Designing a minibinder against the chemotaxis protein CheW

The target, bacterial CheW: MQDKINGIEIEGLDEDTLKNKYLTFYTDKQLFGIPIADVVQIVGIQDITTVPEFPFYAKGVINLRGSIIPIIDIRLRLKKAEIAYNERTCIIVTSINDSSIGFIVDSVNEVTNILNENISNPPSMGADYVNTYITGIAKLNNSIVLLMDLKKILNEKEIELVTTIK

The starting binder, 87 residues long: SLKRLLVRFDGKEVIMRVDTSKVYTLQELIDAIESGEAEVEASEEDREDLLKALRQYAPDSIIFFKPEKKNGKIRYRYRNRLNPKKR

Here is the predicted structure of the unmutated complex.
């Protein structure tokens, strides 16, 4: 569905690049980063329609301008304590395998450059699924940022489950 | 650092310079324009018209700036659609 112009258009005049750009966000006091290229949209938390067959970390779906978007709670997926959603809670809508999936995060932080030379490999921790989706570790202003591949936080079966909505 | 954005509204164009590393709510962007943190290169009339146009939308709308390819160049684009206020 083509986005309608709301009477305000914004276009950058300076050259820039997607390379090395990350959206950073917080979940359970930990700072994460994902490539900005994967981010489609960011919205505040809104009412989520539950889907009976979804696993506990898949809160349901939202209707975002006519598109039905499955919503994953990153805290629950990472087996962290559940918290009440508030005004800082955001849904980061991403594109995964040509499907849109939204991820609930505690708050968004900023868009920043993280050069490859400043990214360390994560420690080897075996076959834990948590270690599979972390692609690197970087420093940002005295904070540690865990770089994440959202395509790996859900396996293929889980992605199919939440994206095949009748 | 501040990046230059072309903003089109109501048949007008202005240049705005804003910190594209930030993720804003619409209210935060309005506040940044009013304080001068985001700089608008326009007459006072056109600047006020921009603020009036922005105030037509939900203040909790989220705005971030993502480079996107257009005509062989990668430029910043507004990525979140502004939500109208409920009436």
């Amino acid at each position: 569905m083509q986005d309608k112009i709301n009477g305000i258009e914004i276009e950058g005049l300076d050259e820039d690049t997607l390379k090395n750009k990350y959206l950073t966000f917080y979940t359970d006091k930990q700072l994460f980063g994902i490539p900005i290229a994967d981010v489609v949209q960011i919205v505040g938390i809104q009412d989520i329609t539950t889907v009976p067959e979804f696993p506990f970390y898949a809160k349901g779906v939202i209707n975002l301008r006519g598109s039905i978007i499955p919503i994953i709670d990153i805290r629950l997926r990472l087996k962290k304590a559940e918290i009440a959603y508030n005004e800082r809670t955001c849904i980061i809508v991403t594109s995964i395998n040509d499907s849109s999936i939204g991820f609930i995060v505690d708050s968004v932080n900023e868009v920043t450059n993280i050069l490859n030379e400043n990214i360390s490999n994560p420690p080897s921790m075996g076959a834990d699924y948590v270690n599979t989706y972390i692609t690197g570790i970087a420093k940002l202003n005295n904070s540690i940022v865990l770089l994440m591949d959202l395509k790996k936080i859900l396996n293929e079966k889980e992605i199919e489950l939440v994206t095949t909505i009748k | 650092s501040l990046k230059r954005l072309l903003v089109r509204f109501d048949g007008k164009e202005v240049i705005m310079r804003v910190d594209t590393s930030k993720v804003y709510t619409l209210q935060e962007l309005i506040d940044a324009i009013e304080s001068g943190e985001a700089e608008v290169e326009a007459s006072e009339e056109d600047r006020e018209d921009l603020l009036k146009a922005l105030r037509q939308y939900a203040p909790d709308s989220i705005i971030f700036f993502k480079p996107e390819k257009k005509n062989g160049k990668i430029r910043y684009r507004y990525r979140n659609r502004l939500n109208p206020k409920k009436r």

The site combines the target's N-terminal stretch, roughly I5 to L18, with a largely hydrophobic surface around I36 to V43 and V108 to V111. The binder's first strand pairs with the N-terminal stretch, and its loops reach over the other surface. Every structure and outcome here is a computed prediction, not a measurement.

All replacements are in the binder. Each trial is compared with the working design, the best so far, which is initially the starting binder.

Trial 1. Binder loop residue T20 grazes target V111, and V23 rests against target V108 and E110. Is predicted binding better after T20F and V23M, or not?

Result: Not. It is far worse. F20 finds no lasting partner, while M23 keeps the valine's contacts and adds target N109. Elsewhere, binder Y57 loses target N6, and binder K66 loses target L18. The extra bulk may disturb how the binder sits, though either replacement could be responsible.

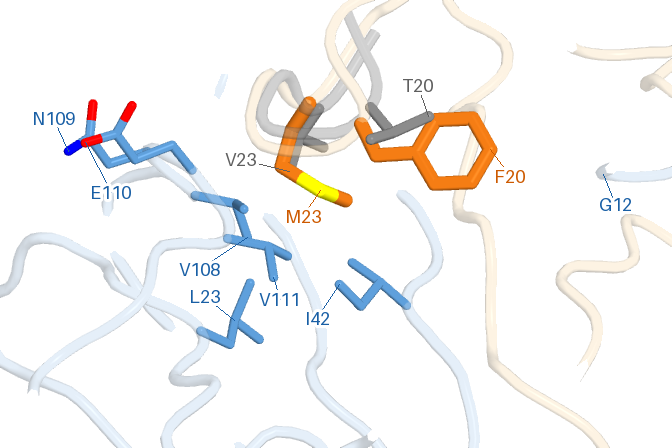
T20F and V23M near target V108 to V111, with old side chains in gray, new ones in orange and target residues in blue. In every panel, a dashed line is a polar contact in that particular model; the text goes by what most predictions agree on, which may be fewer bonds.

Trial 2. Binder loop residue F64 nestles among target I36, V39, Q41 and I42, while R79 just brushes target V40 and Q41. Say we engineer F64K and R79P into the binder. Gain, loss, or no real change in predicted binding?

Result: A large loss, with no reliable placement of the binder. Lysine brings a charge to a mostly nonpolar patch, which is the likelier cause, but proline may also distort its loop.

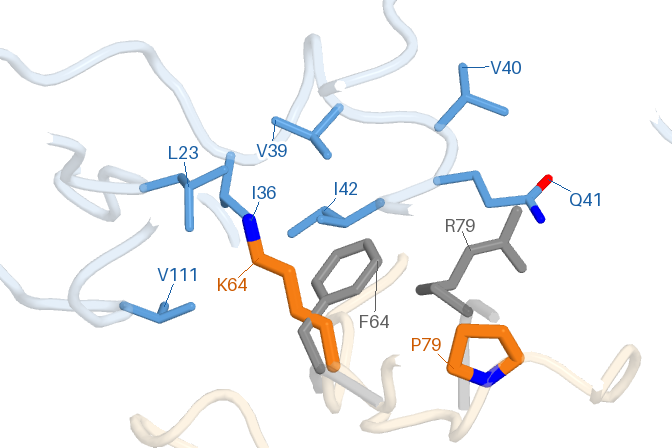
F64K and R79P, overlaid on the earlier pose, near target I36 and V39 to I42.

Trial 3. Binder loop residue D10 skims target G7, and N83, also in a loop, has no regular partner. Which direction does predicted affinity move with D10R and N83F?

Result: Nowhere; it stays about where it is. R10 only skims G7 too, while F83 reaches target V43 and L64. A tolerated charge reversal suggests that position 10 is peripheral, and the new hydrophobic contact brings no evident net benefit. Neither replacement is kept.

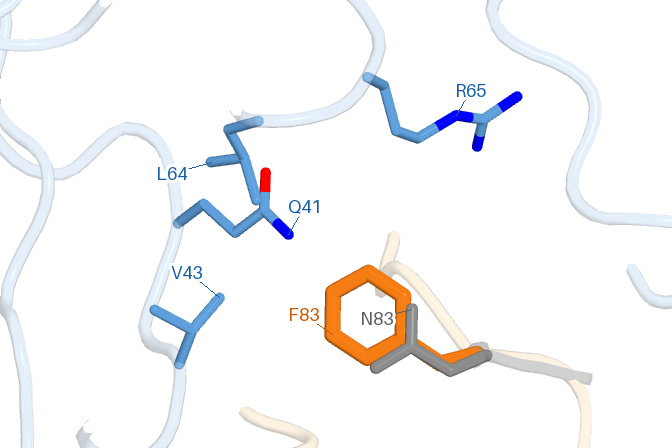
N83F beside target Q41, V43, L64 and R65.

Trial 4. Binder L54, in the second helix, touches target I8, and I74, in the fifth strand, touches target D16. Do L54M and I74E leave predicted binding unchanged?

Result: No, it goes up. M54 still touches I8. E74 lies against target T17 and L18, hydrogen bonding to T17 and to the L18 backbone. A polar residue may suit this loop better than isoleucine, or flexible methionine may fit I8 better. Both replacements enter the working design.

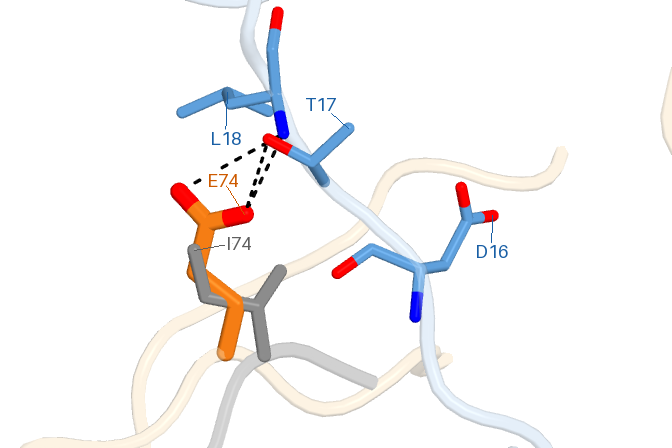
I74E beside target D16, T17 and L18.

Trial 5. Binder F64 occupies the patch around target I36 and I42. Y76, in the fifth strand, pairs its backbone with target G12 and leans on target D16. Are F64T and Y76H deleterious to predicted binding?

Result: Yes, severely, and the complex can no longer be modelled with confidence. Both new side chains are smaller, and threonine in particular probably covers too little of the hydrophobic patch.

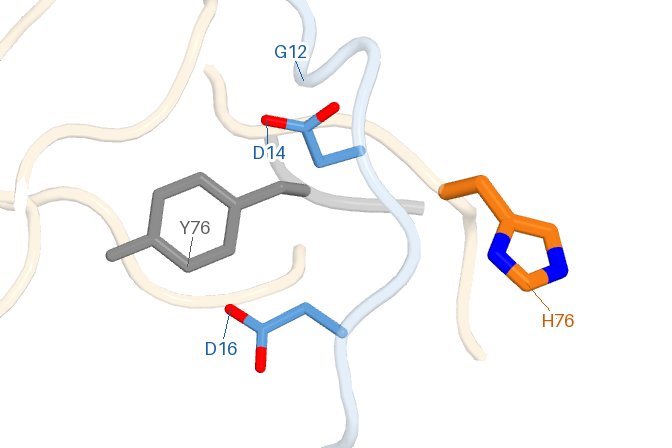
Y76H, overlaid on the earlier pose, near target G12, D14 and D16.

Trial 6. Binder loop residue I62 lies against target I42 and V43, next to the patch that binder F64 covers. Are I62N and F64V predicted to make the binder stick better?

Result: No, they make it far worse, leaving no dependable pose. Asparagine puts an amide against nonpolar side chains, and valine, though hydrophobic, lacks the ring's reach. Lysine, threonine and valine at 64 all accompany large losses, which points to the phenylalanine's importance, although each comes with another replacement.

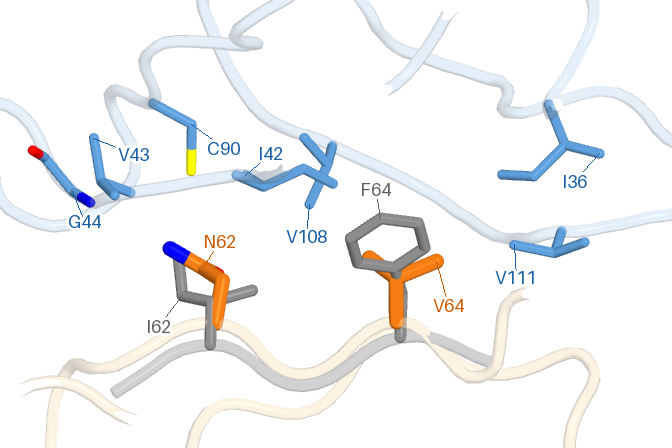
I62N and F64V near target I36, I42 and V43.

Trial 7. Binder L6, in the first strand, pairs its backbone with target E11 and sets its side chain against target L13. M54 touches target I8. Is predicted binding better after L6M and M54R, or not?

Result: Not. It is much worse. M6 keeps the backbone pairing but loses L13, and R54 no longer holds I8. Binder R4 also loses its salt bridge to target D14, and binder E74 lets go of target T17. The loss of hydrophobic contact at both ends of the paired strand may explain the drop.

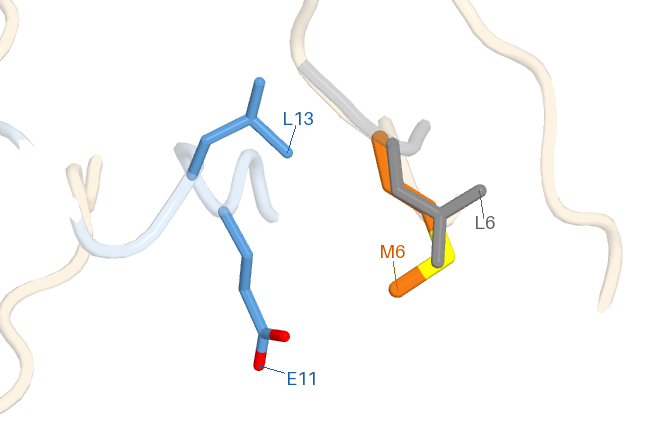
L6M beside target E11 and L13.

Trial 8. Binder V7, in the first strand, touches target I10, and loop residue S21 shares backbone hydrogen bonding with target V111. Say we introduce V7Y and S21F. Gain, loss, or no real change in predicted binding?

Result: A large loss. Y7 reaches target I8 as well as I10, but the binder shifts. F21 gives up the bond to V111 and merely grazes target E110, and salt bridges from binder R4 to target D14 and binder K70 to target E11 disappear. One or both rings are probably too big for the original fit.

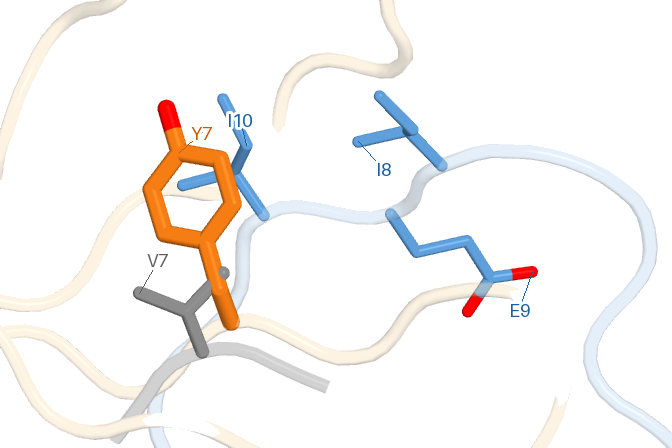
V7Y near target I8, E9 and I10, with the old binder overlaid on the new pose.

Trial 9. Binder L6 contacts target E11 and L13, and its neighbor V7 contacts target I10. Which direction does predicted affinity move with L6W and V7Y?

Result: Sharply downward, with no credible bound arrangement. Adjacent large aromatics likely crowd the strand pairing. Y7 features in a large loss again, though its own share remains unknown.

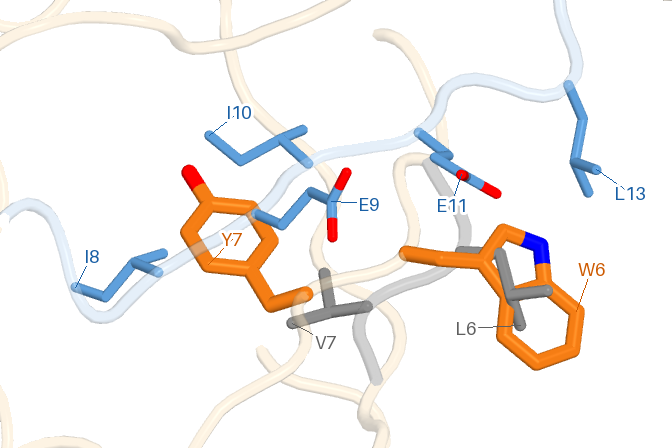
L6W and V7Y along target I8 to E11 and L13.

Trial 10. Binder L5, in the first strand, touches target I10, and V23 touches target V108 and E110. Do L5I and V23I leave predicted binding unchanged?

Result: No, it goes down steeply. Both isoleucines keep the old contacts, and the one at position 5 adds target G12. Binder E74 loses its hydrogen bonds to target T17 and L18, but the contacts do not readily explain so large a drop from such conservative replacements.

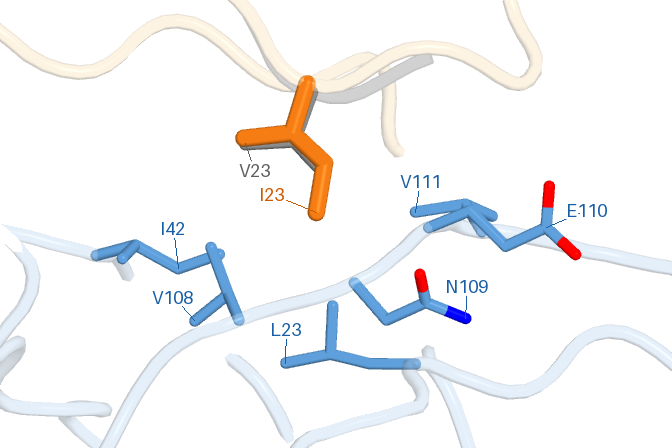
V23I near target L23, I42 and V108 to V111.

Trial 11. Binder R4, in the first strand, pairs its backbone with target L13 and forms a salt bridge with target D14. Loop residue K66 lies along target L18, I36 and A37, hydrogen bonding to the backbone of target A37 and V39. Are R4M and K66E deleterious to predicted binding?

Result: Yes, strongly, and the binder's position becomes uncertain. Methionine cannot form the salt bridge, and glutamate cannot donate hydrogen bonds to backbone carbonyls as lysine can. Losing positive charge beside an acidic stretch of the target probably hurts as well.

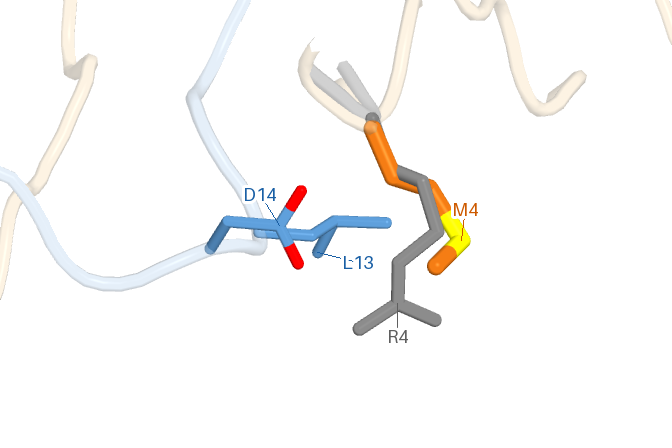
R4M, overlaid on the earlier pose, near target L13 and D14.

Trial 12. Binder R75, in the fifth strand, forms a salt bridge with target E11, and loop residue N80 touches target Q41. Are R75Q and N80V predicted to make the binder stick better?

Result: No, binding stays roughly where it is. Q75 has no lasting partner, and V80 turns to target I10. Binder Y78 gains contact with target G12 and a hydrogen bond to target D16, while binder E74 loses its bonds to target T17 and L18. The gains may offset the losses, or the lost bonds may matter little. Neither replacement is kept.

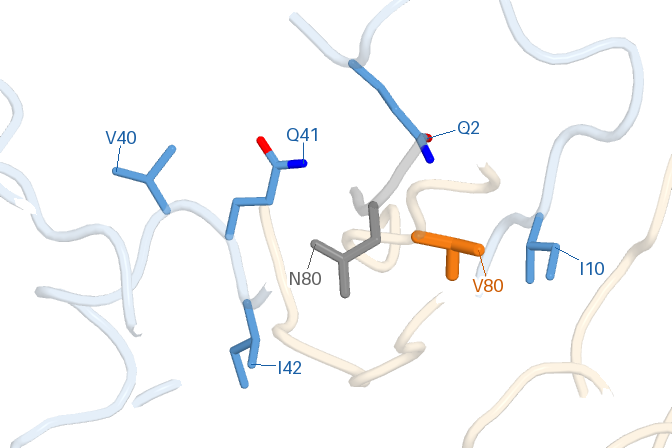
N80V near target I10, V40, Q41 and I42.

Trial 13. Binder R8, in the first strand, pairs its backbone with target E9 and forms a salt bridge with target E11. D10 has no consistent partner in the working design. Is predicted binding better after R8M and D10A, or not?

Result: Not. It is far worse, and no trustworthy pose emerges. Since position 10 tolerates arginine in trial 3, the likelier cause is the loss of R8's charge beside the target's glutamates, although alanine could also unsettle the loop.

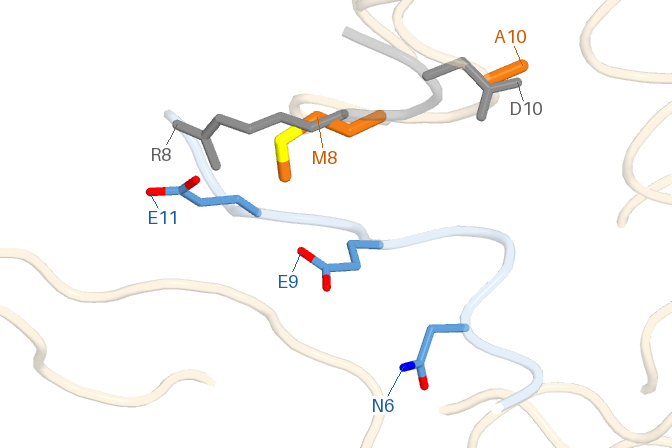
R8M and D10A near target N6, E9 and E11.

Trial 14. Binder V7 touches target I10, and E74 lies against target T17 and L18, hydrogen bonding to both. Say we make V7I and E74G. Gain, loss, or no real change in predicted binding?

Result: Gain. I7 keeps the contact with I10, and G74 makes no stable contact. Binder K3 now reaches target D16 and hydrogen bonds to the target E15 backbone, while binder N71 bonds to target E11 as binder K70's salt bridge to it disappears. Isoleucine may fill the space more snugly, or glycine may let nearby residues settle. E74's bonds appear dispensable, so they may not explain trial 4 either. Both replacements join the working design.

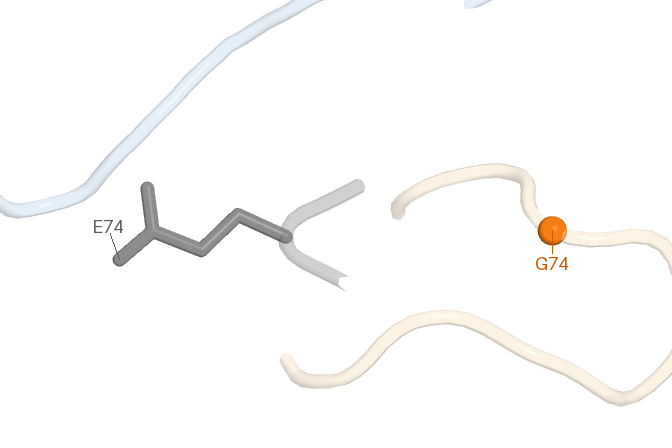
E74G, with the old binder overlaid on the new pose and no target residue close enough to draw.

Trial 15. Binder D10 now brushes target G7, and loop residue P67 rests on target D16, T17 and L18. Which direction does predicted affinity move with D10T and P67L?

Result: Downward. T10 has no regular partner, and L67 exchanges T17 for target K21. Binder K3 trades its earlier contacts for a salt bridge with target D16. Proline's rigidity may help shape the loop carrying binder F64 and K66, though D10T could contribute to the loss.

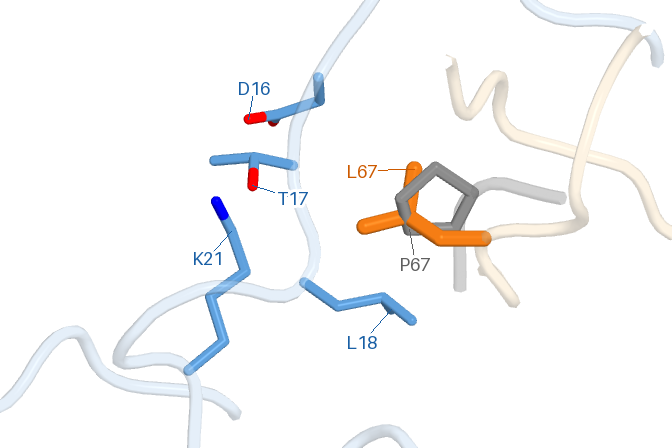
P67L beside target D16, T17, L18 and K21.

Trial 16. Binder L6 contacts target E11 and L13. Loop residue Y78 pairs its backbone with target I10, lies along target I10 to G12 and hydrogen bonds to target D16. Do L6I and Y78W leave predicted binding unchanged?

Result: No, it goes down. I6 preserves the leucine's contacts, but W78 keeps only side-chain contact with I10. Binder N80 also loses hydrogen bonds to target N6 and I8. Tryptophan is the likelier cause, being bulkier and lacking tyrosine's hydroxyl.

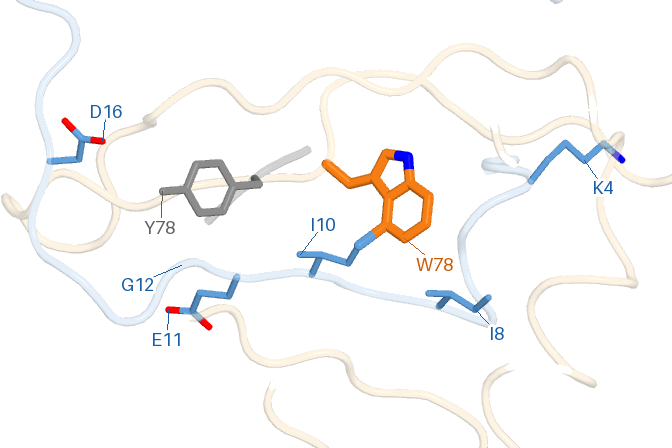
Y78W near target I8, I10, E11, G12 and D16.

The best design is the one from trial 14, which differs from the start by V7I, L54M and I74G. It is predicted to bind far better than the starting binder, with a confidently modelled interface.

Its sequence: SLKRLLIRFDGKEVIMRVDTSKVYTLQELIDAIESGEAEVEASEEDREDLLKAMRQYAPDSIIFFKPEKKNGKGRYRYRNRLNPKKR

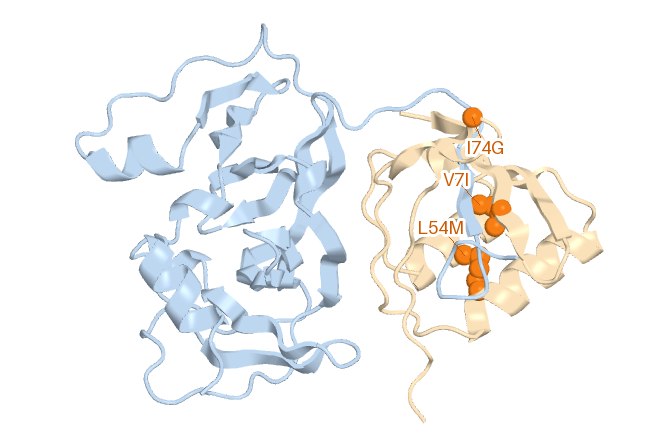
The final complex, with the target pale blue, the binder pale orange and side chains that differ from the start as orange spheres.

What does CheW want from a binder? The predictions favor a first strand paired with target E9 to L13, with arginines at binder positions 4 and 8 facing target D14 and E11. Between them, they favor aliphatic side chains: L5 and I7 against target I10, and L6 against target L13. Binder Y76 and Y78 hold the same stretch through backbone pairing and contact with target D16.

On the neighboring surface, they favor hydrophobic I62 and a large nonpolar ring at 64 over target I36 to V43, followed by K66 for backbone hydrogen bonds and P67. Small residues at 21 and 23 suit target V108 to V111. Methionine is favored over arginine at 54, although its contact with target I8 is not prominent in the final model, and position 74 needs no side chain.

The predictions argue against large aromatics at binder positions 6, 7 and 21, smaller or polar residues at 62 and 64, and loss of positive charge at 4, 8 or 66. Because every trial changes two residues, these preferences are inferences from pairs.